# Tuning a minibinder against 4-hydroxybenzoyl-CoA thioesterase

A tyrosine on a helix, beside an exposed β-strand, marked the binding site on this target, 4-hydroxybenzoyl-CoA thioesterase from Alphaproteobacteria.

Target sequence: MFKNTIKIPVEWGHCDPARIVFYPNYFSWFDQATRHLFDKAGLSYDIMHNEYKTLGFPLVDAQAEFISPTLFGDEIEVTSHISKWWRKTIEVSHEITNDGKTAVKGKEIRVWAVTDPDNPRKLKTKLIPEEFKLKFEKINTTV

Starting 65-residue minibinder: RSLRIRVYRDGNVLSLIIDYGGVRVIFQYDEKEDIRRMSITFFFDDDYVFFPFDYAFKLLFYLLR

A model of the two together, with the target as the first chain:
Amino acid sequence: MFKNTIKIPVEWGHCDPARIVFYPNYFSWFDQATRHLFDKAGLSYDIMHNEYKTLGFPLVDAQAEFISPTLFGDEIEVTSHISKWWRKTIEVSHEITNDGKTAVKGKEIRVWAVTDPDNPRKLKTKLIPEEFKLKFEKINTTV
Amino acid sequence: RSLRIRVYRDGNVLSLIIDYGGVRVIFQYDEKEDIRRMSITFFFDDDYVFFPFDYAFKLLFYLLR
């Protein structure tokens, strides 16, 4: 299973006054981790934009389970993989571990989308190109 | 644009649901498993994803601090 892990030092700016990570930062870290997952696959957002003419899988749903808090001074790991492929959307699963123990589980649903000049407040959804999925699956078999 | 907040209990799960500007945020506490859950959903149809204004999204986070 193709996956990527990023390490994040928990800094003062991530935390509330009780030194506990303020929850929106986990979603920011999921977003960051998704970018790094595609970077590792050689299918960066720049490639998605320039070669596939897409905005790089905008987010449509994010969810998290908070199992234990993480604190200022911790170094957490965010491990990510694509858990599902649909026609237009993917599910990216994330696991945050702290000292080897699971602290947070996350899932993002993301859609293949492009700009629509007729509807500038909206993004037009499109089918994921099969060749894009096949390139990602080839990388997945070598891990 | 309206803000709606609902709280309900279903067995061991307490839910807080906040709807604003085409965005739904759900907080849940599972009293049996002692697990906290959160989800954020942007409403969409088959052809479009609604891209909410930054202010609506930021307001929801400030209200939940």

That tyrosine, target Tyr23, met binder Phe27, Met38 and Leu64. The binder's fourth strand paired with the target backbone from Val60 to Phe66, and the following loop lay against the target's Arg121 to Thr125 stretch. Every structure here, and every gain, loss or unchanged result, was computed rather than measured. Each trial mutated the running best and was compared with it, and only mutations from trials with a predicted gain were carried forward.

## Trial 1: Phe27Met and Arg37His

Phe27Met with Arg37His lowered predicted affinity. The binder's third-strand Phe27 had rested against target Tyr23, and its fourth-strand Arg37 had formed a salt bridge with target Glu65. Histidine, shorter and mostly neutral, may have replaced arginine poorly, but the variant could not be placed reliably.

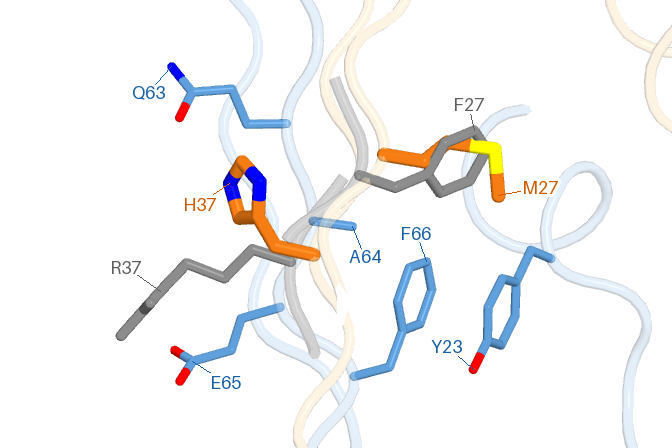
Arg37His and Phe27Met, with old side chains gray, new ones orange and target residues, including Tyr23 and Glu65, blue. These views use one predicted model apiece and draw its polar contacts as dashes; the text counts only contacts that most of the models share.

## Trial 2: Glu33Gly and Phe50Tyr

The loop mutations Glu33Gly and Phe50Tyr brought a predicted gain and were kept. Position 33 made no lasting target contact in either form, and the new tyrosine lay against target Lys122 as phenylalanine had. Binder Ile35 shifted from target Glu65 to Tyr23 and Phe66, plausibly better partners for a hydrophobic side chain.

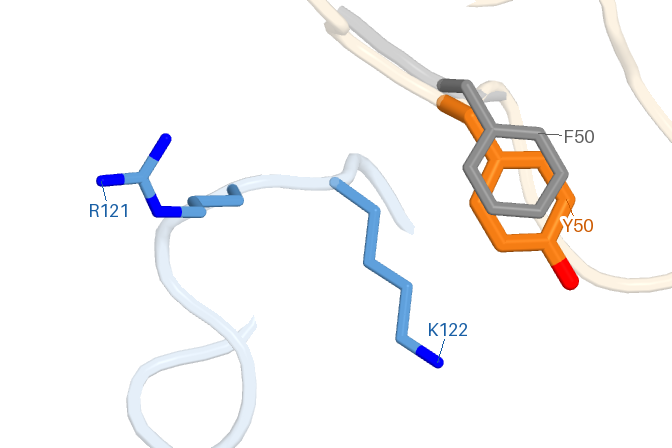
Phe50Tyr beside target Arg121 and Lys122.

## Trial 3: Phe27Leu, Ile35Leu, Met38Ala and Phe44Tyr

With Phe27Leu, Ile35Leu, Met38Ala and Phe44Tyr, predicted affinity rose, giving a new running best. All four retained their partners: the first three around target Tyr23, the last at target Val60. Binder Ile40 added contact with target Ala62, but no single mutation could be credited.

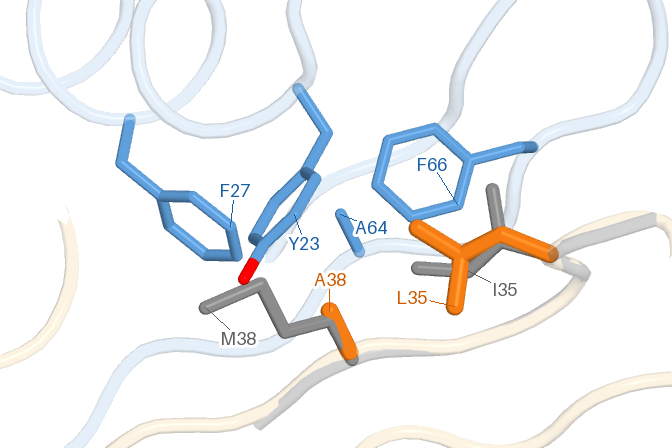
Met38Ala and Ile35Leu among target Tyr23, Phe27 and Phe66.

## Trial 4: Arg37Val and Phe53Tyr

Arg37Val and Phe53Tyr left predicted affinity about level. Valine lost the contact with target Glu65, while Tyr53, on the binder's helix, traded packing against target Leu59 for a hydrogen bond to target Arg121. The effects may have cancelled, or both may have been small.

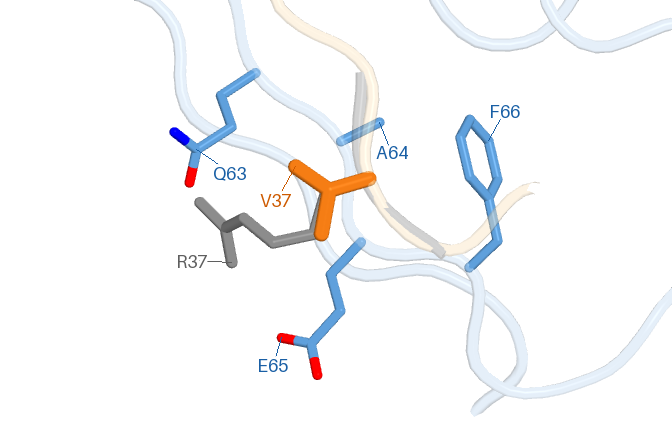
Arg37Val opposite target Gln63 to Phe66.

## Trial 5: Arg36Thr, Arg37Gln, Ala38Val and Phe42Tyr

Arg36Thr, Arg37Gln, Ala38Val and Phe42Tyr, all on the fourth strand, caused a large predicted loss. Strand pairing survived, but Thr36 lacked arginine's side-chain hydrogen bond to the backbone of target Phe66, and Gln37 only grazed target Glu65. Tyr42 also brought a hydroxyl near the target's nonpolar Leu59 and Val60. Any of these could have contributed.

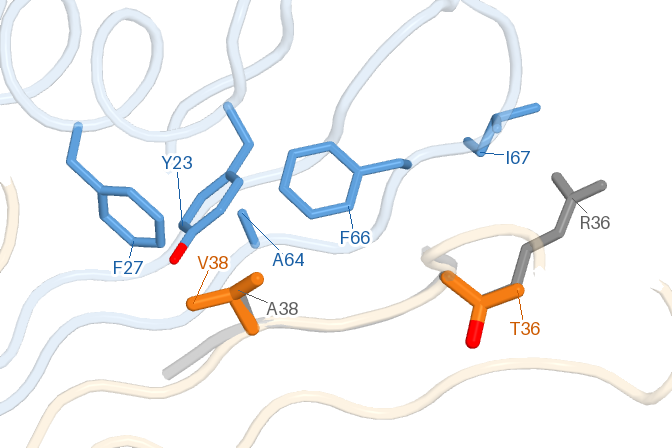
Ala38Val and Arg36Thr with target Tyr23, Phe27 and Phe66.

## Trial 6: Ala38Gly and Val49Ile

After Ala38Gly and Val49Ile, predicted affinity fell sharply, and no dependable binding arrangement emerged. Binder Ala38 had faced target Tyr23, Phe27 and Phe66, and binder Val49 had touched target Val60. Glycine may have removed packing and loosened the strand, while isoleucine may have crowded the loop.

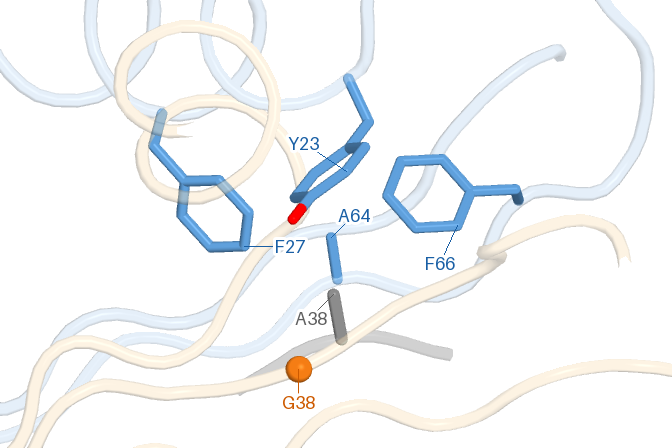
Ala38Gly, overlaid on the earlier pose, near target Tyr23, Phe27 and Phe66.

## Trial 7: Asp34Asn

Asp34Asn made little difference to predicted affinity. Neither side chain steadily engaged the target from this loop, so its charge probably mattered little. Binder Tyr48 lost its hydrogen bond to target Asn119 without evident cost.

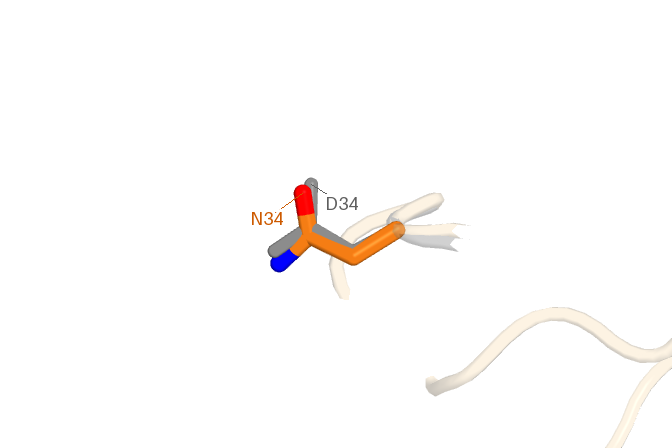
Asp34Asn, with no target residue close enough to draw.

## Trial 8: Ala38Met and Phe42Val

Ala38Met and Phe42Val raised predicted affinity and entered the running best. Methionine again placed a long, flexible side chain among target Tyr23, Phe27 and Phe66. Valine, well suited to strands, gave up target Leu59 but still held target Val60. Binder Ile40, Tyr44 and Phe53 gained contacts with target Phe27, Val111 and Val60, respectively, suggesting that redistributing bulk let the neighbors settle in.

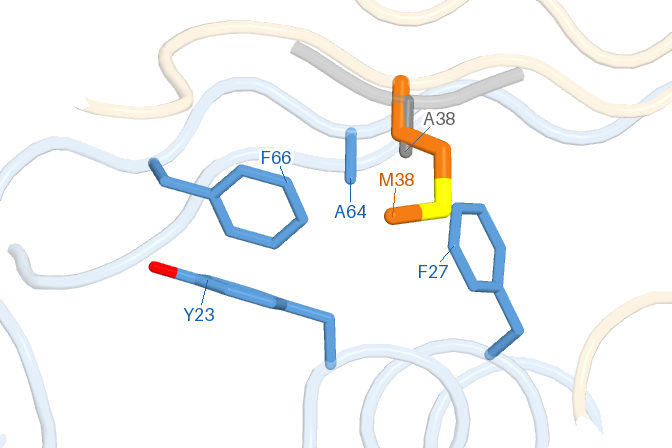
Ala38Met among target Tyr23, Phe27, Ala64 and Phe66.

## Trial 9: Tyr44Ile

Tyr44Ile alone produced a predicted loss. The loop tyrosine had spanned target Val60 and Val111, whereas isoleucine reached only Val60. The ring probably covered this hydrophobic patch better.

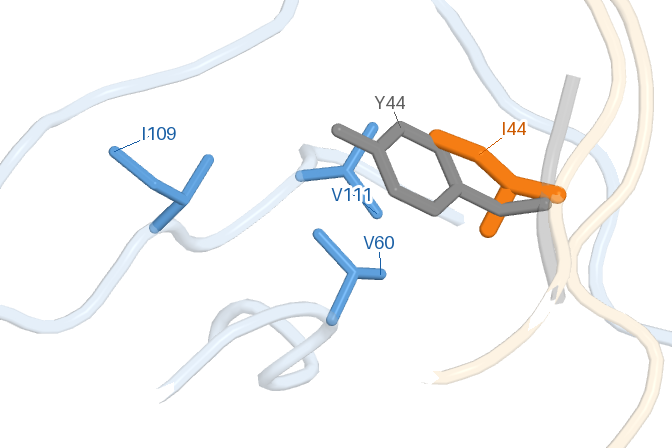
Tyr44Ile by target Val60, Ile109 and Val111.

## Trial 10: Val42Ile and Phe53Met

Val42Ile with Phe53Met sent predicted affinity steeply down. Isoleucine preserved valine's contacts with target Val60, but methionine made no stable contact where the ring had covered target Leu59, Val60 and Asp61. Losing that cover seemed the likelier cause, though neither mutation was tested alone.

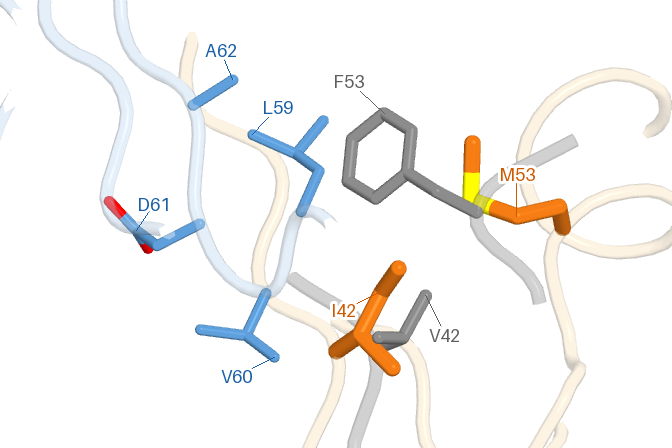
Phe53Met and Val42Ile along target Leu59 to Ala62.

## Trial 11: Val49Leu

Val49Leu reduced predicted affinity. Leucine reached target Pro58 and Leu123 but left Val111, and binder Val42 stopped packing against target Val60. The longer side chain may have displaced its neighbors, outweighing its new contacts.

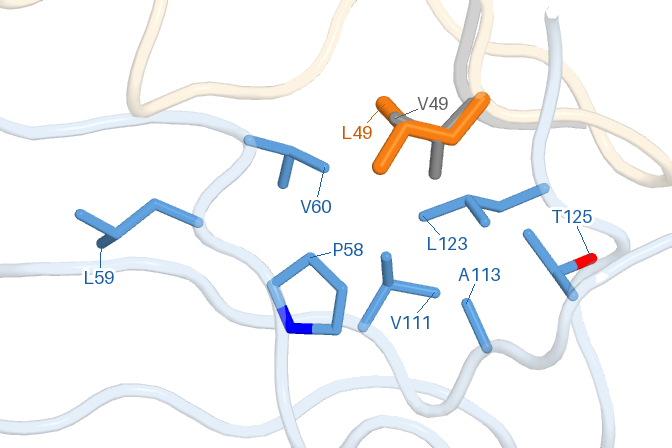
Val49Leu amid target Pro58, Val60, Val111 and Leu123.

## Trial 12: Val13Ile and Phe57Met

Val13Ile and Phe57Met yielded a predicted gain and were retained. Position 13, on the binder's second strand, had no persistent target contact before or after. On the helix, Phe57 had touched target Pro24, Phe27 and Ser28, while methionine met only Phe27. The contacts did not explain the improvement.

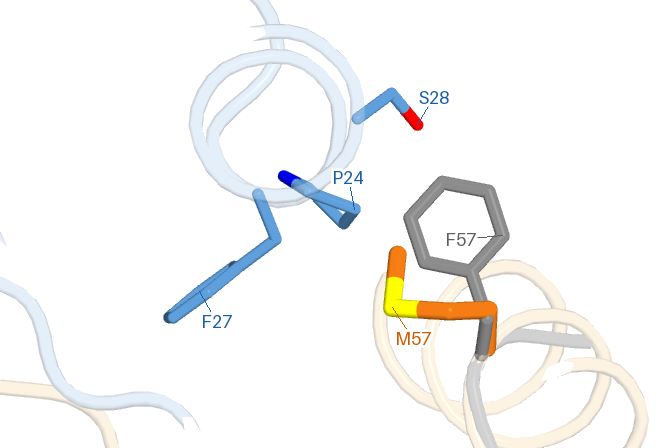
Phe57Met facing target Pro24, Phe27 and Ser28.

## Trial 13: Arg37Leu and Met57Ser

Arg37Leu and Met57Ser led to a large predicted loss and an uncertain placement. Leucine could not reproduce arginine's salt bridge to target Glu65, and small, polar serine was probably a poor replacement for methionine against the target's Phe27 ring.

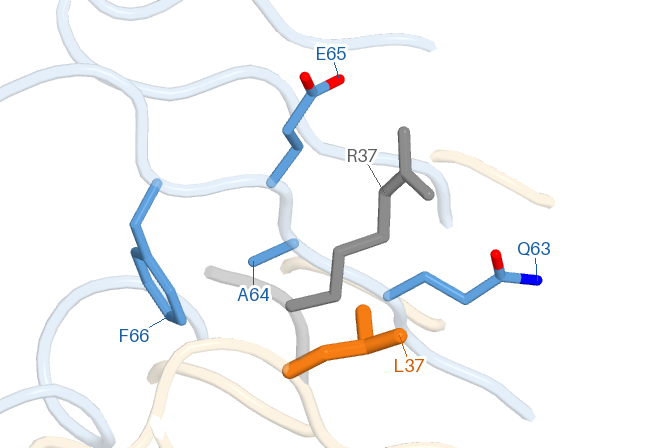
Arg37Leu, overlaid on the earlier pose, opposite target Gln63 to Phe66.

## Trial 14: Leu35Met, Arg36Trp, Thr41Tyr and Tyr48Lys

Under Leu35Met, Arg36Trp, Thr41Tyr and Tyr48Lys, predicted affinity fell far, leaving no trustworthy model of the complex. Binder Leu35 had nestled against target Tyr23 and Phe66. The other three side chains had hydrogen-bonded to the target: Arg36 to Phe66, Thr41 to Asp61, and Tyr48 to Asp116 and Asn119. Disturbing them together may have removed too much support.

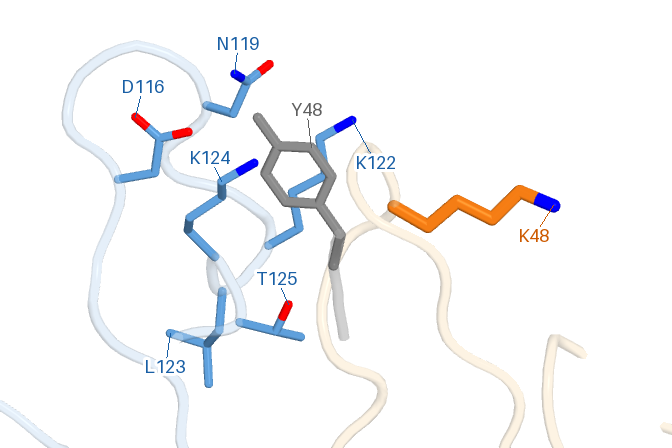
Tyr48Lys, overlaid on the earlier pose, near target Asp116, Asn119, Lys122 and Lys124.

## Trial 15: Arg65Lys

Arg65Lys left predicted affinity essentially unchanged. At the binder's C-terminus, both residues leaned on target Phe22, suggesting that either long, positive side chain served.

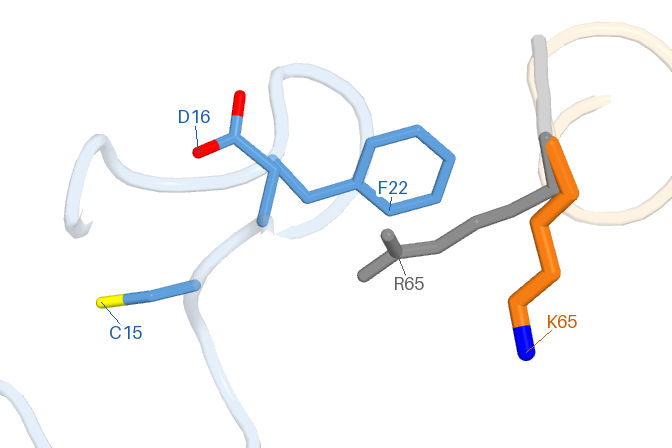
Arg65Lys near target Cys15, Asp16 and Phe22.

## Trial 16: Arg36Gln

Arg36Gln by itself caused a large predicted loss. Like threonine earlier, glutamine kept the strand pairing but lost the side-chain hydrogen bond to the backbone of target Phe66. Binder Met38, Thr41 and Tyr44 also shed contacts, so arginine may have helped seat the whole strand.

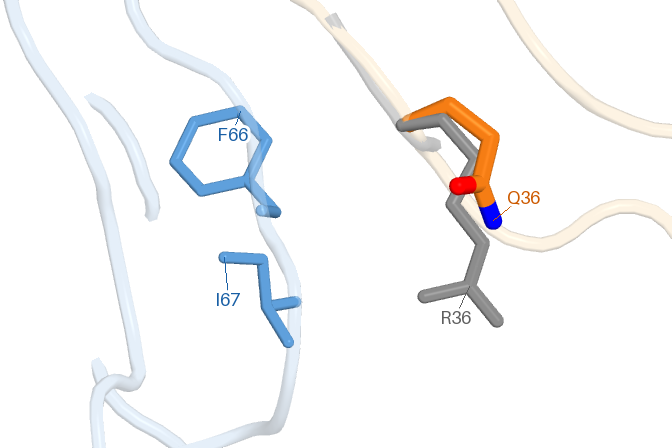
Arg36Gln beside target Phe66 and Ile67.

## Trial 17: Leu60Val

Leu60Val, on the binder's helix, increased predicted affinity and was kept. Leucine had touched target Pro24 and Phe27, whereas valine touched only Pro24. A smaller residue may have eased the fit, but the contacts offered no clear explanation.

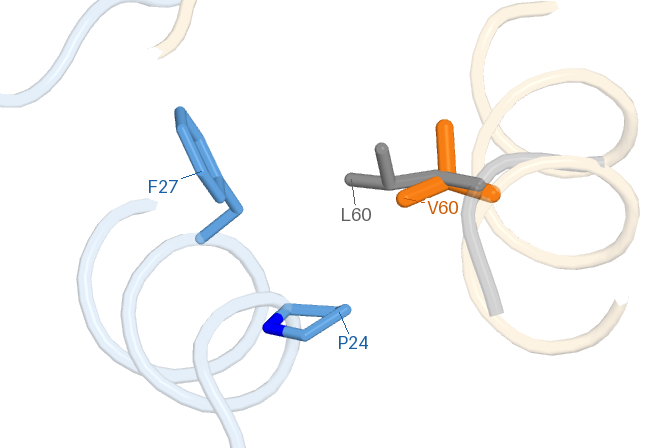
Binder Leu60Val by target Pro24 and Phe27.

## The resulting design

Trial 17 gave the overall best design, with predicted affinity far above the start. It carried Val13Ile, Phe27Leu, Glu33Gly, Ile35Leu, Phe42Val, Phe44Tyr, Phe50Tyr, Phe57Met and Leu60Val, with position 38 back at methionine.

Final sequence: RSLRIRVYRDGNILSLIIDYGGVRVILQYDEKGDLRRMSITVFYDDDYVYFPFDYAMKLVFYLLR

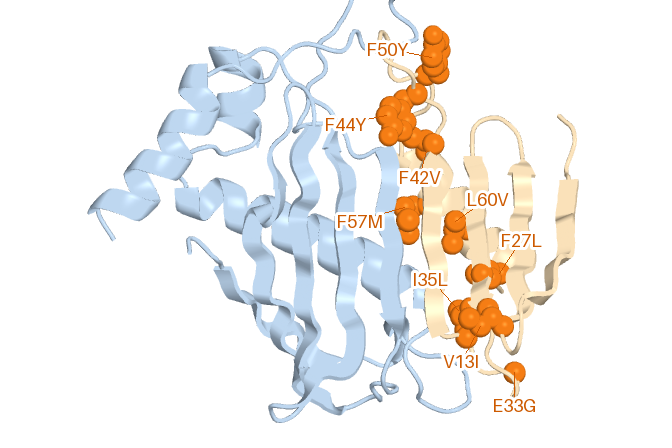
The final complex, with the target pale blue, the binder pale orange and side chains that differ from the start as orange spheres.

## What this target wanted from a binder

The predictions favored a binder strand paired with target Val60, Ala62, Ala64 and Phe66. Its clearest side-chain preference was Arg36, which added a hydrogen bond to the target backbone. Hydrophobic binder residues Leu35, Met38 and Ile40 covered the aromatic cluster around target Tyr23, and long Met38 worked well together with compact Val42.

In the binder's loop, the predictions favored aromatic Tyr44 and small Val49 against target Val60, while Tyr48, never changed alone, supplied hydrogen bonds. On the binder's helix, they favored the ring of Phe53 over the target strand and moderately sized hydrophobic residues, Met57 and Val60, near target Pro24.

The predictions argued most directly against shortening binder Arg36, removing the ring at 44 or enlarging Val49. Less certainly, because these came with other mutations, they disfavored glycine or valine at 38, methionine at 53 and serine at 57.